# Antibody Fv replacements against a bacterial DUF4258 protein

The starting design was an antibody Fv set against helices, strands and loops of a bacterial DUF4258 domain-containing protein. All structures and outcomes here were predicted by computer, and none was measured.

Target: MKWAVIFHPHAQMRMRERGAEEDEVRATIEQGEQFPATYGRTGFRRNFSFGRHRRGSFYETKQVEAYAEPQGEDWLVVTVVTRFF

Starting design: VH: DVQLQESGPSLVKPSQTLSLTCSVTGDSVSSGDWSWIRKFPGNRLEYMGYVFDDGTTNYNPSLKSRISITRDTSKNQYYLDLNSVTTEDTATYYCANFFLDYWGQGTLVTVSA VL: DIVLTQSPATLSVTPGNSVSLSCRASQSVERFLHWYQQKSHESPRLLIKAASTLVSGIPSRFSGSGSGTDFTLSINSVETEDFGMYFCQQDYSLPYTFGGGTKLEIK

Predicted starting complex, target first:
Amino acid sequence: MKWAVIFHPHAQMRMRERGAEEDEVRATIEQGEQFPATYGRTGFRRNFSFGRHRRGSFYETKQVEAYAEPQGEDWLVVTVVTRFF
Amino acid sequence: DVQLQESGPSLVKPSQTLSLTCSVTGDSVSSGDWSWIRKFPGNRLEYMGYVFDDGTTNYNPSLKSRISITRDTSKNQYYLDLNSVTTEDTATYYCANFFLDYWGQGTLVTVSA
Amino acid sequence: DIVLTQSPATLSVTPGNSVSLSCRASQSVERFLHWYQQKSHESPRLLIKAASTLVSGIPSRFSGSGSGTDFTLSINSVETEDFGMYFCQQDYSLPYTFGGGTKLEIK
Repeated sequence: MKWAVIFHPHAQMRMRERGAEEDEVRATIEQGEQFPATYGRTGFRRNFSFGRHRRGSFYETKQVEAYAEPQGEDWLVVTVVTRFF
Repeated sequence: DVQLQESGPSLVKPSQTLSLTCSVTGDSVSSGDWSWIRKFPGNRLEYMGYVFDDGTTNYNPSLKSRISITRDTSKNQYYLDLNSVTTEDTATYYCANFFLDYWGQGTLVTVSA
Repeated sequence: DIVLTQSPATLSVTPGNSVSLSCRASQSVERFLHWYQQKSHESPRLLIKAASTLVSGIPSRFSGSGSGTDFTLSINSVETEDFGMYFCQQDYSLPYTFGGGTKLEIK
């Protein structure tokens, strides 16, 4: 059985602000490093090739972190962090 | 083990600025998203606004011209300033994380001449 | 603003009986409706998140249901420690709002 990734409206807002795409967040949860996070949540982290300019600076790599909690068999993403380097 | 604690004056005069501090332990203010909420006499709760980890804010439109939420990440604190208070701002004020699953104990602020 | 209307305003119950508390939203909040308990001189305590997810450490006699505009908090076999105020809260749309509360009291 395949679980789904569901986005809290807050997470969608943070994704727009931080430049994270839905496909990247899904890949981070499906294929990324899992780690425990605060508030009883689970963290997921994955690096992506970027090779573009963002806000005037060039970056080779985008790292996406997603913080989620279980919702039945699914993951509810509550927030997202990105890093560029 | 995240804990939040409000501090500040319990009495403020009308037209003054109400200033409160939330001290956070067990998490970093710089990496979290944080809220202020108040509870009026008569059990009405009002969400006042938030500050995000990048410093961006959003305020309840009913308070937009009077409210400011700021942070001092070196002290691991965030703050509420509410300008030009009236007796209608008398309430118990709570700090909380953004998703409102961790709350401070609350502090009663009375606005009285 | 999304208005959350809770009913009844007061609910009197004999311990051991079951109750349901209603929260109705003025427009859909999907499932982003949360339930809190607040006892005298305490901070609100999250019971149910996202309509139906029981928070870790909350007794299983609490449950939530609903989506869209109509939500219910159920307490099976009420215990004396359950008396107090109950609030619903939505975080679907800014500004986030709370219901007016239901007081659960001993009959």

Numbering is sequential along each chain rather than by an antibody scheme. Binder residues are marked VH or VL, and unmarked residues belong to the target.

VH Phe52 lay against the helix bearing His10, Met13 and Arg14, beside VH Asp53 and Asp54, which paired with its arginines. VH Phe98 and Phe99 also packed against His10, while VH Val2, Asp27 and Tyr102 gathered around the loop residue Tyr39. VL Phe32, Asp91 and Tyr92 covered His8 and Pro9. On the target's strands, VH Asp101 met Arg41, VL Lys49 met Glu69, and VL Arg31 met Gln71.

## 1. VH D27N/D101G

VH D27N/D101G scored below the starting design. VH Asp27 in CDR-H1 had hydrogen-bonded to Tyr39, and VH Asp101 in CDR-H3 had formed a salt bridge with Arg41. Glycine cannot make that bridge, a plausible cost, but the variant could not be placed reliably, leaving its contacts unknown.

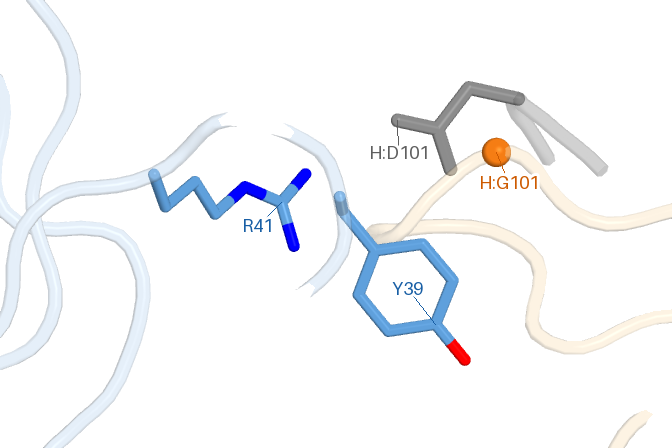
VH D101G laid onto the earlier design's pose near Tyr39 and Arg41, with the old side chain gray, the new residue orange and target residues blue. Each close-up shows one of several predicted models, with close polar atoms joined by dashes; the text counts only contacts that most of the models share.

## 2. VH F99L, VL D91N

Combining VH F99L with VL D91N also scored below the start. VH Phe99 had packed against His10 and Val78, and VL Asp91 in CDR-L3 had hydrogen-bonded to His8. The replacements removed an aromatic ring and a charge near the histidines. Either might have mattered, but the pose was too uncertain to tell.

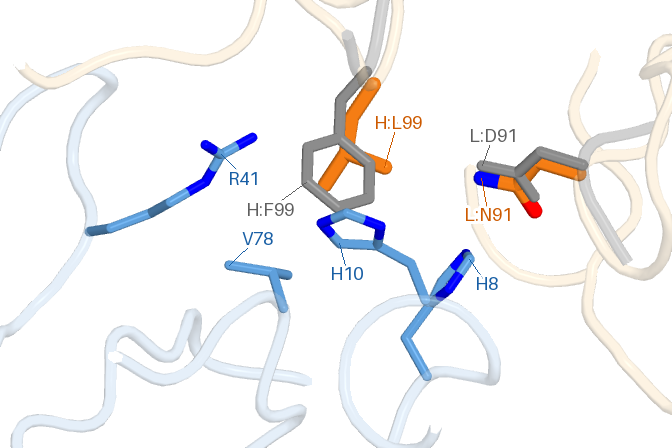
VH F99L and VL D91N near His8, His10, Arg41 and Val78.

## 3. VH D53Q/D54Y

With VH D53Q/D54Y, the design scored below the start. In CDR-H2, VH Asp53 had paired with Arg14 and Arg18, and VH Asp54 with Arg14, despite the nearby Glu17. Removing both acids probably suited this arginine-bearing helix poorly, though no dependable pose emerged.

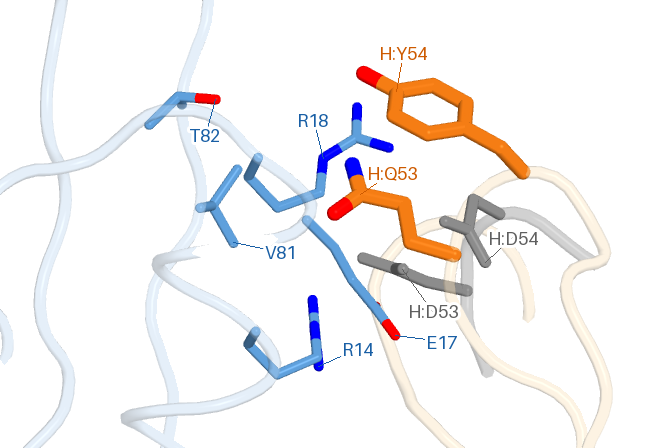
VH D53Q/D54Y near Arg14, Glu17 and Arg18.

## 4. VL E30Q/Y92N

VL E30Q/Y92N scored above the start and was carried forward. VL Glu30 in CDR-L1 had made no lasting contact, while VL Tyr92 had rested on Pro9. Both new amides only grazed that proline. The contacts did not explain the gain, but the tyrosine's packing was evidently dispensable in this combination.

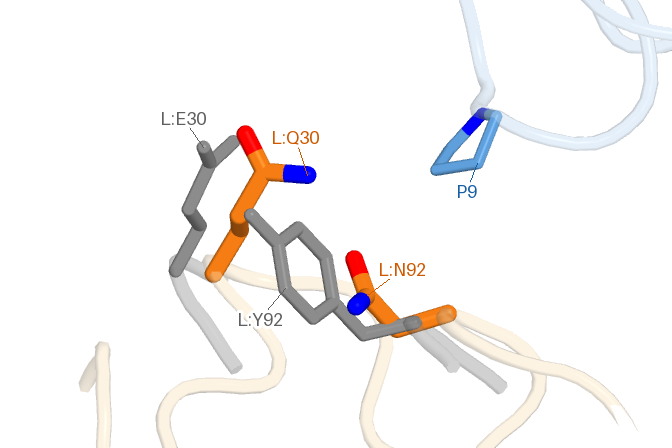
VL E30Q/Y92N beside Pro9.

## 5. VH D101E

The single replacement VH D101E scored above the best design so far and was kept. VH Glu101 retained the salt bridge to Arg41, although it lay near the like-charged Glu69, and VH Phe99 no longer packed against Arg41. The extra methylene may have let the carboxylate meet the arginine at a better angle.

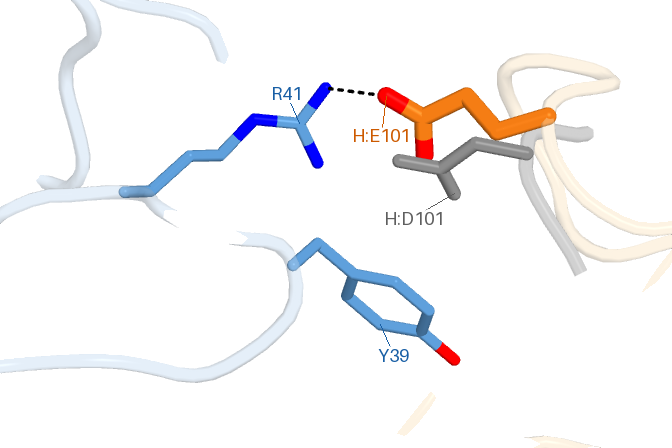
VH D101E with Tyr39 and Arg41.

## 6. VH D27T/T56S

VH D27T/T56S scored below the best design so far. The hydrogen bond from VH Asp27 to Tyr39 gave way to a faint touch from threonine, while VH position 56 brushed Arg14 both before and after. The lost bond was the likelier cause, since a carboxylate is a good acceptor for a tyrosine hydroxyl, but neither replacement was tested alone.

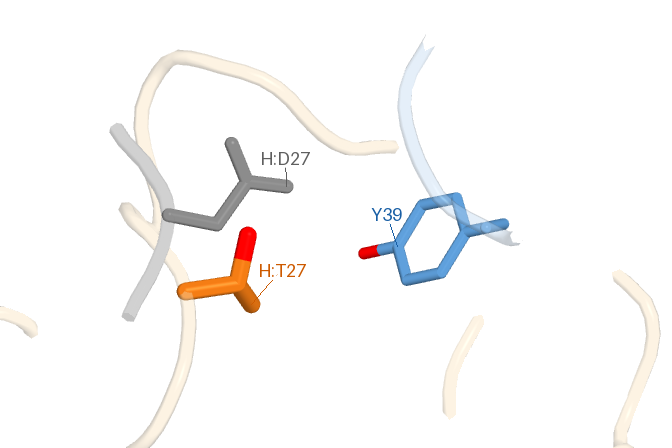
VH D27T beside Tyr39.

## 7. VL R31I

On its own, VL R31I scored above the best design so far and was adopted. VL Arg31 had both packed against Gln71 and hydrogen-bonded to it. Isoleucine kept the packing, and VL Thr53 in CDR-L2 gained a hydrogen bond to Gln71. A compact hydrophobic side chain may have supported the glutamine while leaving its amide free for another partner.

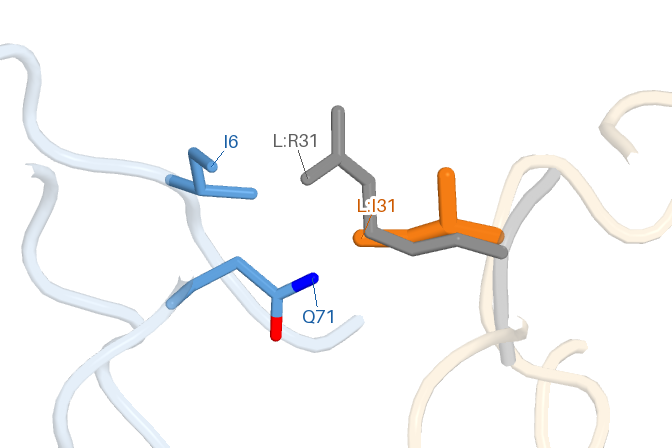
VL R31I with Ile6 and Gln71.

## 8. VH E101W

VH E101W scored far below the best design so far. Tryptophan packed against Tyr39, Arg41 and Glu69, and VH Phe99 regained its contact with Arg41, but the salt bridge was gone. Broader packing apparently could not compensate, perhaps because a bulky ring covered charged groups without offering a countercharge.

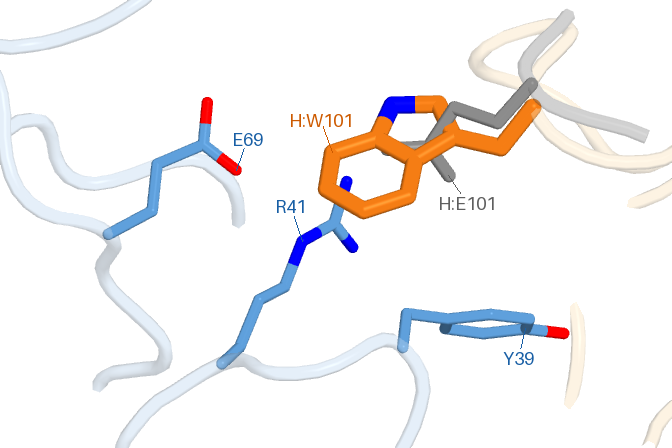
VH E101W among Tyr39, Arg41 and Glu69.

## 9. VH F98S, VL D91L

Together, VH F98S and VL D91L scored far below the best design so far. VH Ser98 lost the phenylalanine's packing on His10, and VL Leu91, unable to hydrogen-bond through its side chain, scarcely reached His8. VH Phe52 also came away from His10 and Met13, and VH Asp53 from Arg14. Gains elsewhere at Tyr39 and His10 apparently could not offset a loosened hold around both histidines.

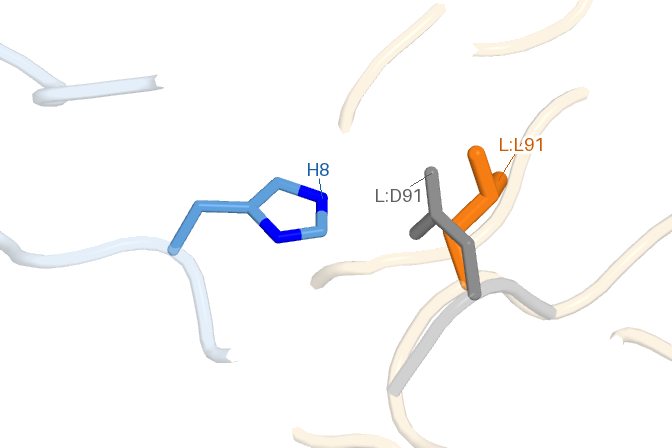
VL D91L beside His8.

## 10. VL K49D/T53Q

The pair VL K49D/T53Q scored far below the best design so far. The framework residue VL Lys49 had packed against Glu69 and formed a salt bridge with it, whereas aspartate put like charges together. VL Gln53 traded the threonine's hydrogen bond to Gln71 for packing there and a bond to the Gly72 backbone. Charge reversal was the most plausible culprit, though it was not isolated.

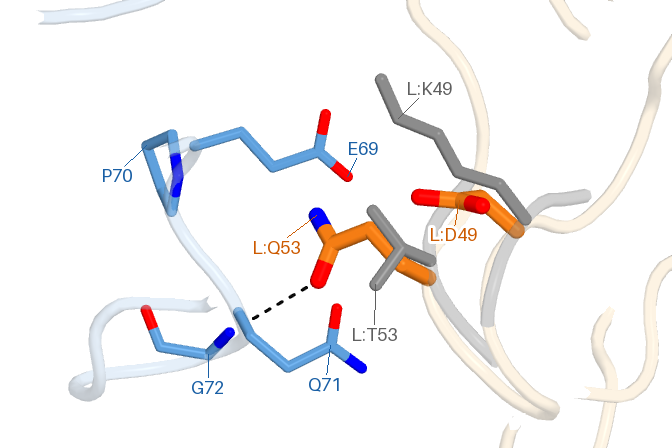
VL K49D/T53Q along Glu69, Pro70, Gln71 and Gly72.

## 11. VH G32S/F52S

VH G32S/F52S scored above the best design so far and took its place. VH Ser32 in CDR-H1 lightly touched Tyr39, where glycine had made no stable contact. VH Ser52 exchanged the ring's packing on His10, Met13 and Arg14 for a hydrogen bond to Arg14. Nearby, VH Asp33 regained a hydrogen bond to His10 seen in the starting design, while VH Asp53 lost Arg14 and VH Phe99 left His10. A small polar residue may have suited this helix face, but the two serines shared the credit.

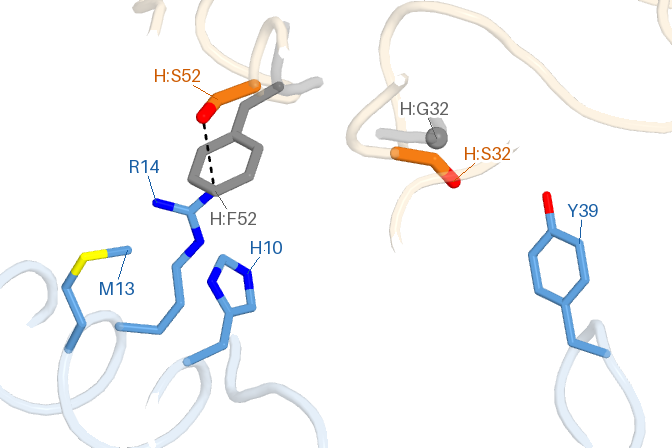
VH G32S/F52S with His10, Met13, Arg14 and Tyr39.

## 12. VH D53G

VH D53G scored about level with the best design so far and was not kept. Glycine gave up the salt bridge to Arg18 and made no lasting contact. That bridge seemingly contributed little by this stage, when VH Asp33 and Ser52 were engaging Arg14 on the same helix.

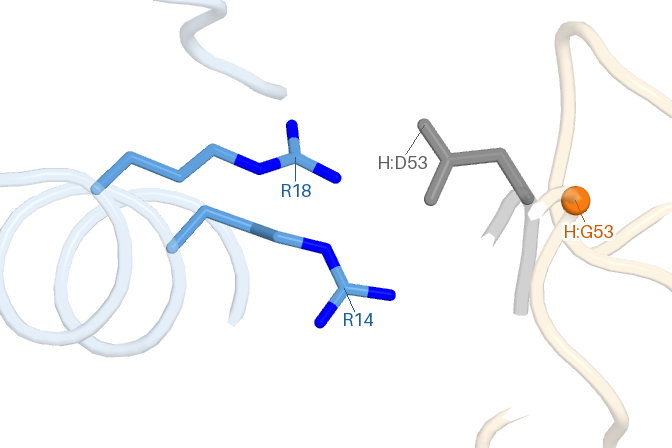
VH D53G near Arg14 and Arg18.

## 13. VL K49A/T53L

After VL K49A/T53L, the design scored below the best design so far. VL Ala49 lost the bridge to Glu69, although it also removed a like charge near Arg41. VL Leu53 merely brushed Pro70 instead of bonding to Gln71, which also lost the packing of VL Ile31 and a backbone hydrogen bond from VL Ala50. This polar stretch of strand seemed poorly served by two nonpolar replacements.

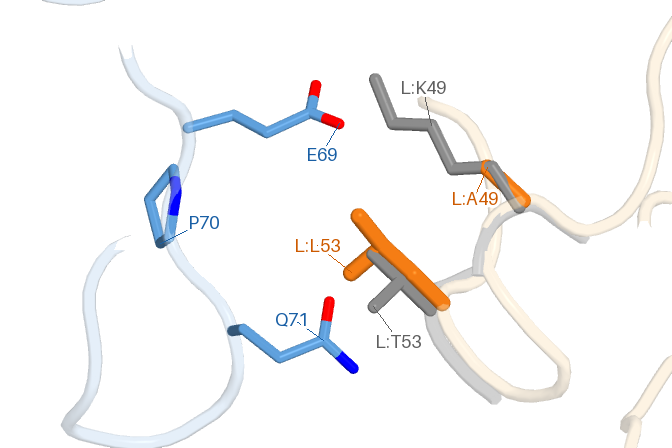
VL K49A/T53L along Glu69, Pro70 and Gln71.

## 14. VH E101L

VH E101L scored below the best design so far. Leucine made no sustained target contact, so the Arg41 salt bridge disappeared. Neither relief from the like charge at Glu69 nor renewed packing of VH Phe99 on Arg41 made up for it. As with tryptophan, the result suggested that this position benefited from an acid.

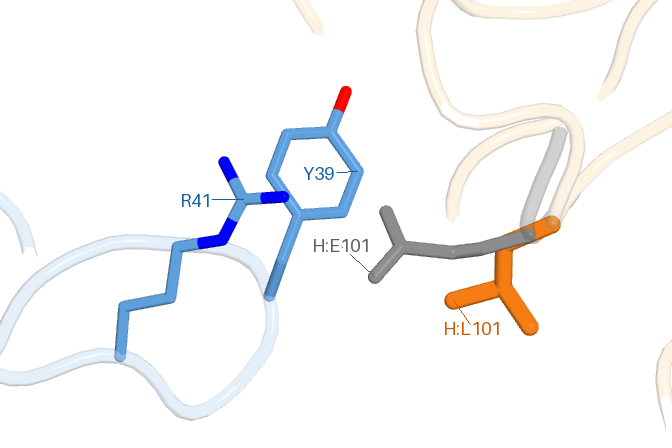
VH E101L near Tyr39 and Arg41.

## 15. VH F99L, VL D91H

The combination of VH F99L and VL D91H scored far below the best design so far. VH Leu99 kept the contact with Val78 but lost the phenylalanine's packing on His8. VL His91 still packed against His8 and hydrogen-bonded to it, while the bonds from VH Ser52 to Arg14 and VL Ala50 to Gln71 vanished. A hydrogen bond to His8 was thus not enough, and the ring, the acid or both may have helped seat the Fv.

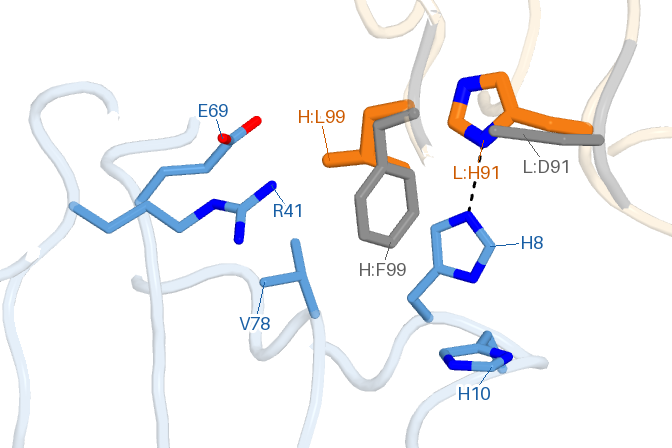
VH F99L and VL D91H with His8, His10, Arg41, Glu69 and Val78.

## 16. VL S52N

VL S52N scored much the same as the best design so far, which stayed in place. In CDR-L2, asparagine turned the serine's slight contact with Gln71 into a hydrogen bond. That glutamine already had partners in VL Ala50 and Thr53, so another may have added little.

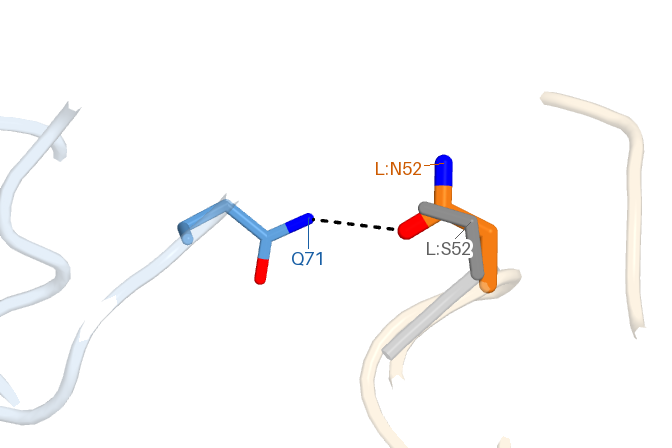
VL S52N beside Gln71.

## 17. VH D33L/W34F

VH D33L/W34F scored roughly even with the best design so far and was set aside. VH Leu33 only skimmed His10 and Arg14, where aspartate had made a hydrogen bond and a salt bridge, respectively. VH Phe34 grazed Tyr39 as tryptophan had. VH Ser52 lost its bond to Arg14, but VH Asp53 recovered its bridge to that arginine, possibly compensating.

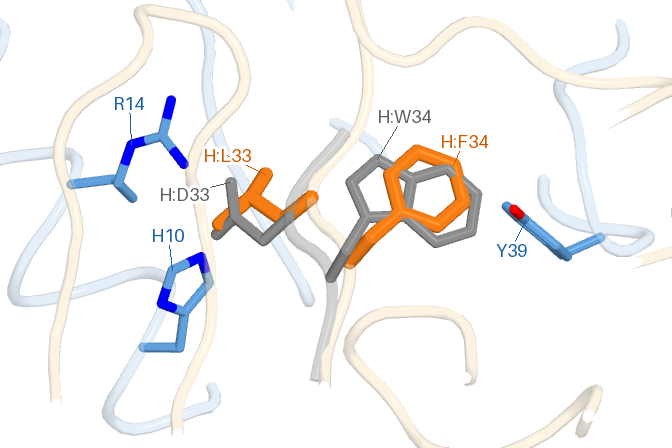
VH D33L/W34F with His10, Arg14 and Tyr39.

## 18. VL T53S

With VL T53S, the design scored on a par with the best design so far, and threonine was retained. Serine preserved the hydroxyl and its hydrogen bond to Gln71, suggesting that the threonine's methyl group mattered little.

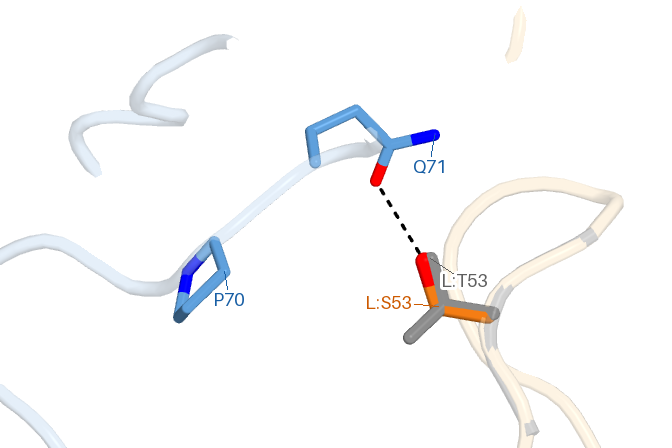
VL T53S beside Pro70 and Gln71.

## The final design and what the predictions favored

The best design overall came from trial 11 and carried VH G32S/F52S/D101E and VL E30Q/R31I/Y92N. It scored far above the start, and its interface was predicted with confidence.

Final design: VH: DVQLQESGPSLVKPSQTLSLTCSVTGDSVSSSDWSWIRKFPGNRLEYMGYVSDDGTTNYNPSLKSRISITRDTSKNQYYLDLNSVTTEDTATYYCANFFLEYWGQGTLVTVSA VL: DIVLTQSPATLSVTPGNSVSLSCRASQSVQIFLHWYQQKSHESPRLLIKAASTLVSGIPSRFSGSGSGTDFTLSINSVETEDFGMYFCQQDNSLPYTFGGGTKLEIK

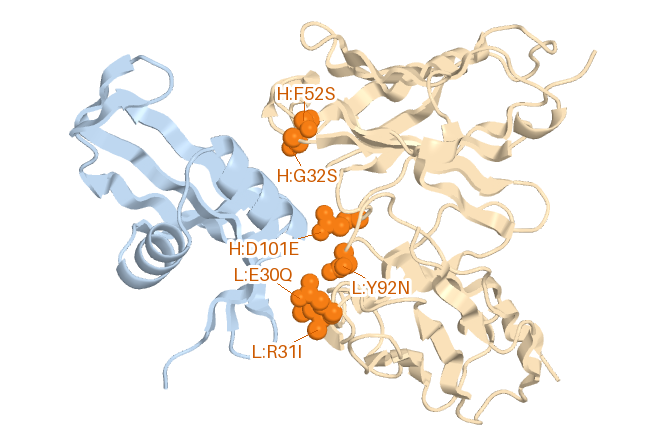
The whole final complex, with the target pale blue, the binder pale orange and side chains that differ from the start shown as orange spheres.

The predictions favored matched charges on the target's strands. The clearest case was an acid at VH 101 facing Arg41, with glutamate preferred to aspartate. Lysine at VL 49 facing Glu69 was supported by paired replacements only. Gln71 was well served by hydrophobic packing from isoleucine at VL 31 and a hydroxyl at VL 53.

Around His8 and His10, the predictions favored keeping aromatic rings at VH 98 and 99 and aspartate at VL 91, although these were never changed singly. The same caveat applied to VH Asp27 beside Tyr39. The helix bearing Arg14 was more forgiving: it accepted a small polar residue at VH 52 and the loss of the acid at either VH 33 or VH 53, with another acid still pairing with Arg14 in the former case.

The changes to avoid were a hydrophobic residue at VH 101, an acid at VL 49 opposite Glu69, stripping side-chain contacts from the histidines, and removing both CDR-H2 acids at once. Extra packing or an extra hydrogen bond did not by itself improve predicted binding.